The target was a 4Fe-4S ferredoxin-type domain-containing protein from an unclassified member of the Bacteroidota, represented by this sequence: MKLNFFNYNNTKTDFISLNTKNCKACWKCISNCPEKIITKIVFFNHRHISLKDPNKCIGCFTCIKVCKFETIIKII

The starting binder was a nanobody (VHH) of 114 residues: QVQLVESGGGLVQVGGSLRLSCVVSGSSFRYAFIGWYRQAPGKRREMVADINYRGETDYAGSVKGRFTISRDNAKKTSYLQMNNVKPEDTGVYYCRLLYRGDYWGQGTQVTVSS

Predicted structure:
């Protein structure tokens, strides 16, 4: 895995996984995460969410509830 | 240290009502995800209802319109109001809490009799 300073944070917490191909860049999940662990990737043609602090996920699933595009998948 | 204590189970007649409670200690509750699950003998444990920190709910199709999940953050308690119960509602009901971990209560038996 290549390590660099562009948001290489993983797409998985203990509770959820991101399918970023489905993301439509509406950002609603960012504002509804109580731990503020979801961030934007805006780089060339890439406009989608990523995780900045995946270990802080509490498993509330609110991000799934607000996302209309199946970008965020429950894994437990 | 995290403890979920269910109560309110028992024997209830078909068409009757029962209210289950789940009291949580040893964890933050306000932002937690709370679920109620049930398991009948010989069957898989299944989701019945869940509620997020915003109060948004989801229900299994088999209980929609009959069961209501709620939460009281001040009391660190979730309730499952079971109305118009049916024989197929018989089983052990479990409370589930997600807050940095995945925690389950020991369950409370609900038996629906005619």
């Amino acid at each position: 895995m290549k390590l660099n300073f562009f948001n290489y944070n993983n797409t998985k917490t203990d509770f959820i996984s991101l399918n970023t191909k489905n993301c439509k860049a509406c950002w609603k999940c960012i504002s509804n995460c109580p731990e503020k662990i979801i961030t934007k990737i805006v780089f060339f043609n890439h406009r989608h969410i990523s995780l900045k602090d995946p270990n802080k996920c509490i498993g509330c699933f609110t991000c799934i509830k607000v996302c209309k595009f199946e970008t965020i998948i429950k894994i437990i | 240290q995290v403890q979920l204590v269910e109560s309110g189970g028992g024997l209830v007649q078909v068409g009757g009502s029962l209210r289950l409670s789940c009291v949580v200690s040893g964890s933050s509750f306000r932002y937690a995800f709370i679920g109620w699950y049930r398991q009948a003998p010989g069957k898989r444990r299944e989701m019945v209802a869940d509620i997020n920190y915003r109060g948004e709910t989801d229900y299994a199709g088999s209980v929609k319109g009959r069961f209501t999940i709620s939460r009281d953050n001040a009391k660190k308690t979730s309730y499952l109001q079971m109305n118009n119960v049916k024989p197929e509602d018989t089983g052990v009901y479990y409370c589930r809490l997600l807050y940095r971990g995945d925690y389950w209560g020991q369950g409370t038996q609900v038996t629906v009799s005619s």

Residues are numbered sequentially along each chain, without an antibody numbering scheme. The site on the target comprised loop residues F15, P34, E35, I58, G59, C60, F61 and I76, flanked by N32, T62 and K65 in helices and K74 in a strand. All three of the binder's complementarity-determining regions (CDRs) reached it. The structures and binding effects described here, however plausible, were computed and not measured. Each variant carried one substitution in the incumbent, the best design up to that point, and was compared with it.

The first substitution was L to R at position 98 in CDR3, where the leucine packed against the target's F15, F61 and I76. Following this change, predicted binding was greatly reduced. No reliable complex emerged, probably because these nonpolar residues offered nothing to compensate a buried charge.

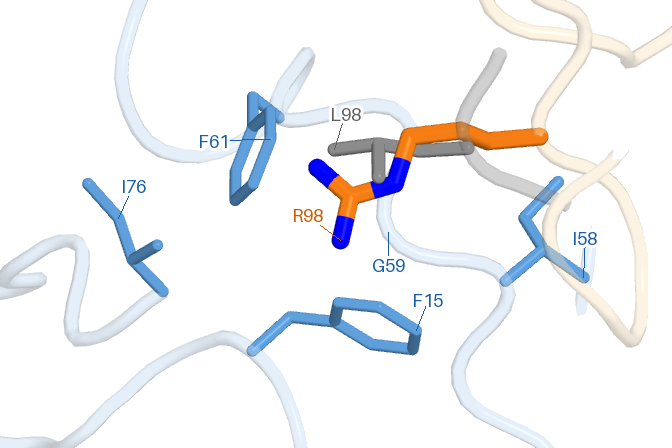
L to R at position 98 near the target's F15, F61 and I76, with the old side chain gray, the new one orange and target residues blue. The close-ups each come from a single predicted structure, whose polar contacts are dashed; only those that persist from model to model count as bonds in the text.

In CDR1, F33 rested on the target's C60 and F61. The predicted affinity conferred by F to D at position 33 trailed far behind that of the incumbent. The variant could not be placed with confidence; a small carboxylate was presumably a poor replacement for a ring on this hydrophobic surface.

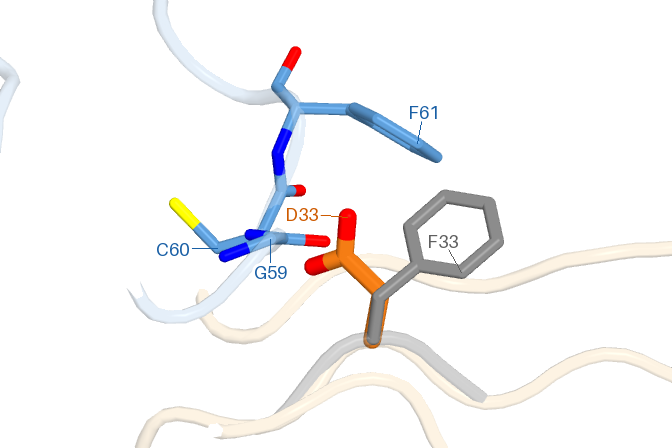
F to D at position 33, laid onto the incumbent's pose beside the target's C60 and F61.

D to W at position 102 replaced a CDR3 aspartate that only grazed the target's I76. It amounted to a severe downgrade in modelled binding. The binding mode became uncertain, perhaps because the indole was too bulky or because the loop relied on the aspartate.

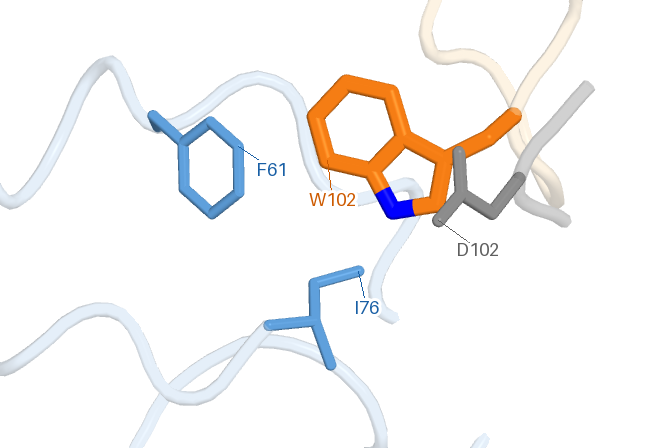
D to W at position 102, with the target's F61 and I76.

Y to V at position 99 removed a CDR3 ring that lay against the target's I58. According to the prediction, it impaired binding greatly. Valine hardly reached I58, suggesting that hydrophobicity was insufficient without the length and breadth of tyrosine.

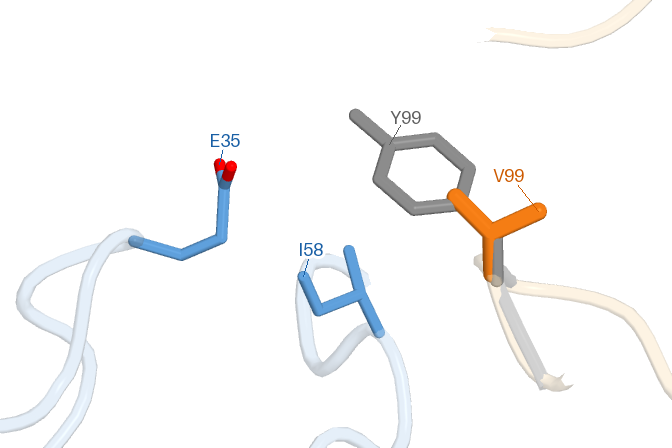
Y to V at position 99, with the target's E35 and I58.

Y to D at position 53 altered a CDR2 residue that hydrogen-bonded to the backbone of the target's N32 and packed against P34, C60 and T62. The substitution seemed to hurt predicted binding badly. No dependable pose was found, and aspartate was probably too short and too polar to fill either role.

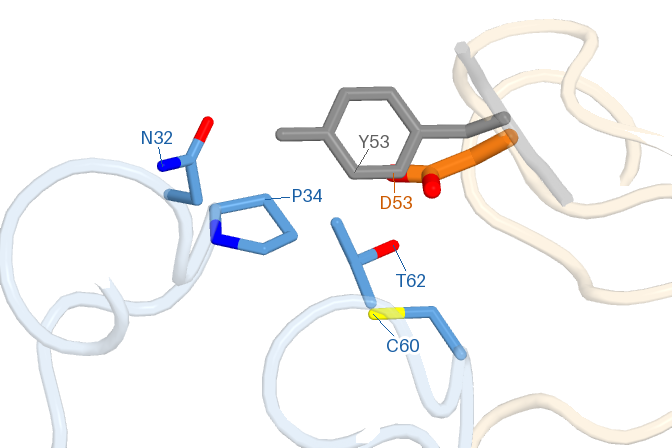
Y to D at position 53, laid onto the incumbent's pose among the target's N32, P34, C60 and T62.

Y to P at position 99, when placed in the incumbent, again replaced the ring on the target's I58, and shifted computed binding very unfavorably. The binder moved, leaving proline in marginal contact with the target's D14. Binder F33 now met F15 and I76, and binder D50 formed a salt bridge with K74, but the contacts of Y31 with P34, F33 with C60 and Y53 with the N32 backbone were lost. Proline's backbone restraint may have compounded the loss of the ring.

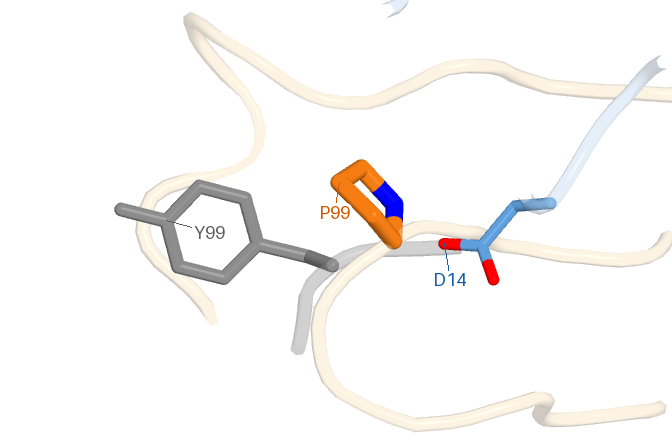
Y to P at position 99 near the target's D14, with the old binder laid onto the new pose.

R54, in CDR2, hydrogen-bonded to the target's N32 and packed against T62. Following R to K at position 54, predicted binding was reduced. Lysine kept the hydrogen bond but left T62, so a positive charge and a bond to N32 were apparently not enough to reproduce the arginine.

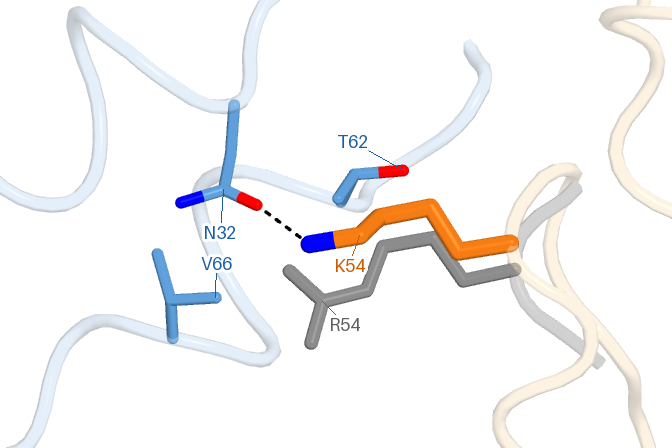
R to K at position 54, with the target's N32, T62 and V66.

F to M at position 33 put a flexible hydrophobic chain in place of the ring on the target's C60 and F61. Its computed affinity fell far short of the incumbent's. No convincing complex was obtained, which suggested that the surface required a flat, rigid partner as well as a nonpolar one.

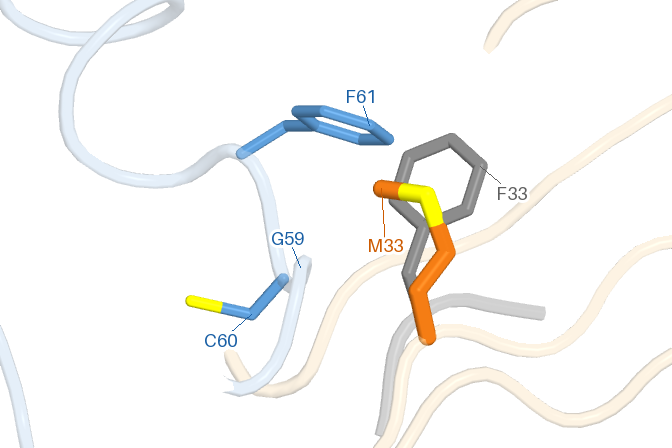
F to M at position 33, with the target's G59, C60 and F61.

F to Y at position 33 added a hydroxyl to that same ring. This was an upgrade to predicted binding, and the variant became the incumbent. Tyrosine retained C60 and F61, while the binder's L98 gained contact with G59 and its Y99 made a backbone-to-backbone hydrogen bond with I58. The hydroxyl had no evident partner, so the benefit may have come from a subtle reseating of CDR3.

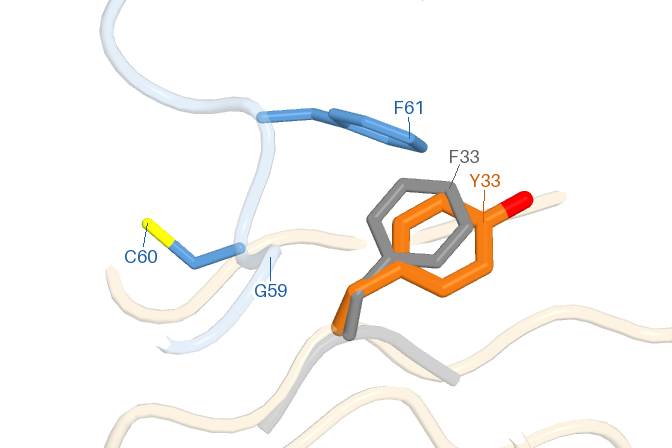
Tyrosine in place of phenylalanine at position 33, beside the target's G59, C60 and F61.

L to V at position 98 shortened the side chain now lying against the target's F15, G59, F61 and I76. The model indicated improved binding, and the substitution was carried forward with Y33. Valine kept the same partners and the binder's D102 settled against I76, although Y99 lost its new backbone bond. A compact hydrophobic residue may have let the loop sit closer to the patch that had not tolerated arginine.

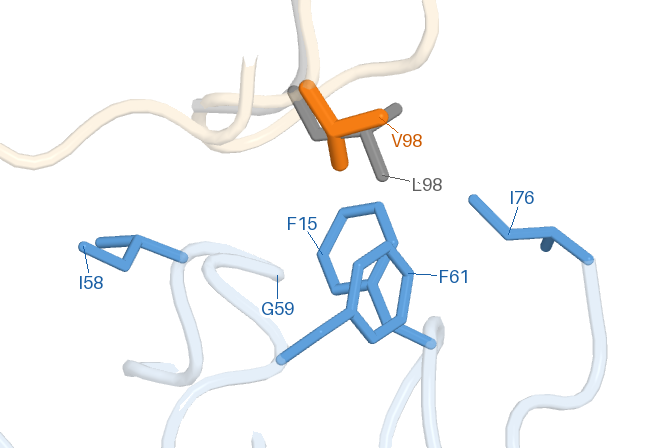
L to V at position 98, with the target's F15, G59, F61 and I76.

In this incumbent, R54 bonded to the target's N32 but no longer packed on T62. R to M at position 54 seemed not to matter for predicted binding and was not retained. Methionine packed against N32 and T62. The target's K65 gained a salt bridge with binder D50 and contact with binder N52, but lost a hydrogen bond to the backbone of binder T57. These exchanges may have offset one another, though the contacts did not fully explain why methionine was tolerated when lysine, in an earlier background, was not.

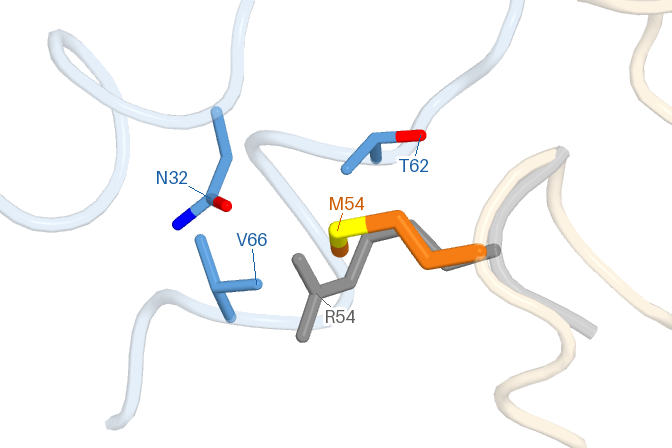
R to M at position 54, with the target's N32, T62 and V66.

D to L at position 102, where the aspartate now packed against the target's I76, shifted modelled binding unfavorably. Leucine kept that contact, while binder Y33 gained a hydrogen bond to K74 and binder R54 regained T62. The contacts therefore did not account for the decline. Taken with the tryptophan result, it hinted that the loop preferred a small or acidic residue here.

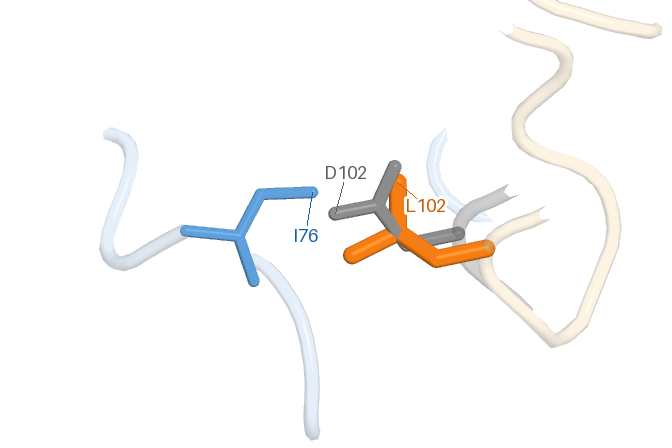
D to L at position 102, beside the target's I76.

R96, at the base of CDR3, brushed the target's I76. Following R to Y at position 96, computed binding was weaker. Tyrosine came no closer to I76; the binder's R54 regained T62, but its T57 lost the bond to K65. Any effect was probably indirect, perhaps through the arginine's support of the loop.

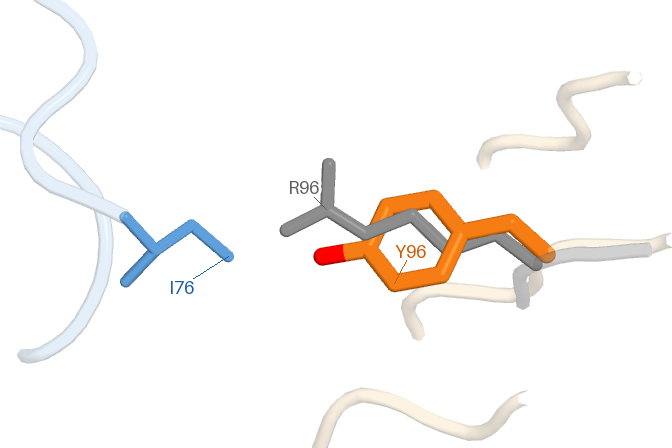
R to Y at position 96, beside the target's I76.

T to S at position 57 removed a methyl group from the CDR2 residue whose backbone bonded to the target's K65. The expected affinity roughly equalled that of the incumbent, which stayed in place. Serine made only glancing contact with K65, implying that neither the methyl nor that bond contributed much.

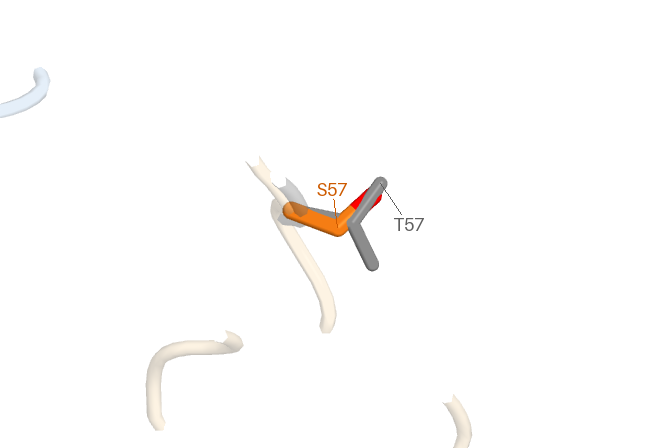
T to S at position 57, with no target residue close enough to be drawn.

D to L at position 50 replaced a CDR2 carboxylate that lay just within reach of the target's K74. It represented a large downgrade in predicted binding. The complex could no longer be modelled reliably, a result that so light a contact did not explain. The aspartate may have balanced the charge of nearby target lysines or supported the binder's own structure.

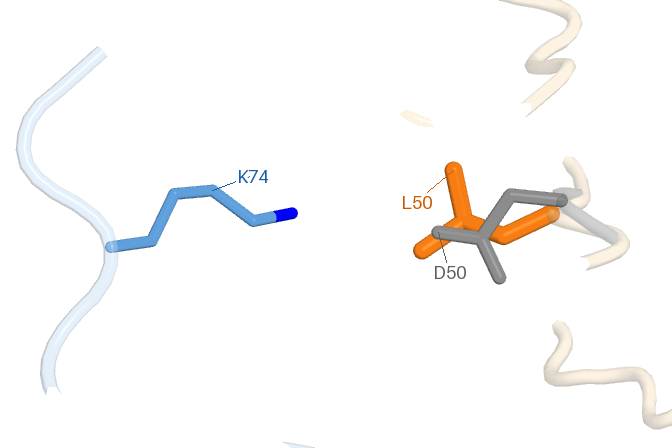
D to L at position 50, laid onto the incumbent's pose near the target's K74.

Y to I at position 33 exchanged the ring on the target's C60 and F61 for a branched aliphatic group. In the model, it impaired binding severely. As with aspartate and methionine, no trustworthy pose remained, strengthening the inference that this position needed an aromatic face.

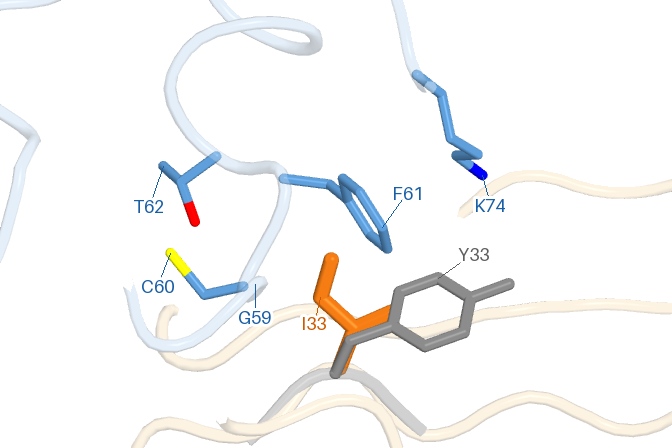
Y to I at position 33, laid onto the incumbent's pose near the target's C60, F61 and K74.

D to S at position 58 replaced a CDR2 residue that formed a salt bridge with the target's K65. It appeared to harm computed binding greatly. The binder slid to a different pose, with serine hydrogen-bonded to K74, Y33 against F15 and I76, and N52 bonded to the backbone of C60. Binder Y31 left P34, Y33 left C60, and Y53 lost its bond to N32. The salt bridge had probably helped to hold the binder in register.

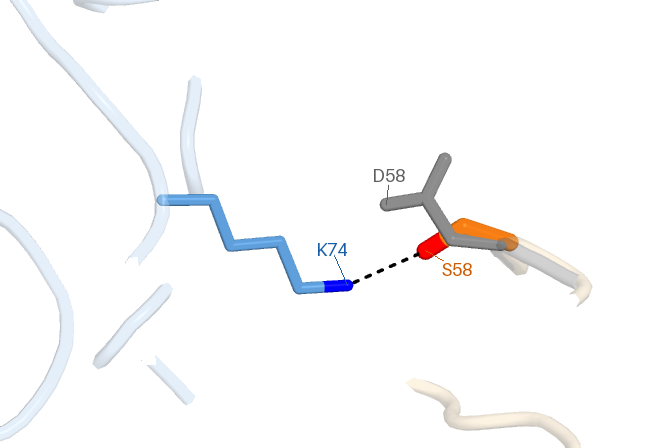
D to S at position 58 near the target's K74, with the old binder laid onto the new pose.

N to Y at position 52 enlarged a CDR2 residue that skirted the target's C60, T62 and K65. Placed in the incumbent, it left predicted binding about where it was, and was not adopted. Tyrosine packed against F61 and K65, and binder D58 added packing on K65. There was evidently room for a ring, but its contacts may only have repaid the cost of accommodating it.

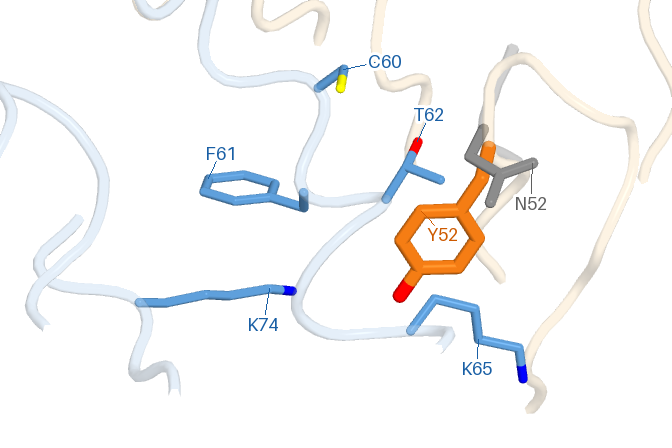
N to Y at position 52, with the target's C60, F61, T62 and K65.

The best design overall combined F to Y at position 33 with L to V at position 98. It had a confidently modelled interface and better predicted binding than the starting nanobody, and its sequence was: QVQLVESGGGLVQVGGSLRLSCVVSGSSFRYAYIGWYRQAPGKRREMVADINYRGETDYAGSVKGRFTISRDNAKKTSYLQMNNVKPEDTGVYYCRLVYRGDYWGQGTQVTVSS

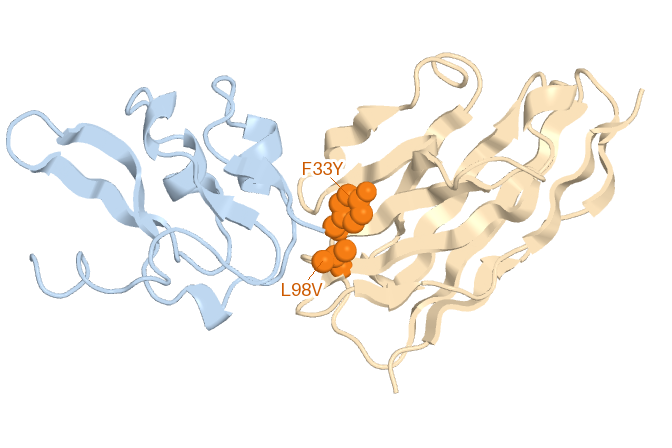
The whole final complex, with the target pale blue, the binder pale orange and the side chains that differ from the start as orange spheres.

The predictions favored a binder that covered the target's hydrophobic loops with closely fitted side chains. Position 33 needed an aromatic ring over C60 and F61, preferably tyrosine, and position 98 a compact hydrophobic residue, preferably valine, against F15, G59, F61 and I76. Tyrosines were favored at position 53, spanning N32, P34, C60 and T62, and at position 99, against I58. Aspartate was preferred at position 58, opposite K65, and at positions 50 and 102, while arginine was preferred to tyrosine at 96. Binder Y31 on P34 and binder R100, paired with E35 and bonded to the I58 backbone, also contributed contacts but were never varied.

There was some latitude at position 52 for tyrosine, at 57 for serine and at 54 for methionine, though not for lysine. The predictions argued against placing charge on the hydrophobic patches, replacing the rings at 33, 53 or 99 with nonaromatic residues, or giving up the aspartates for the hydrophobic or neutral residues tried. Additional contacts alone were not a dependable sign of better modelled binding.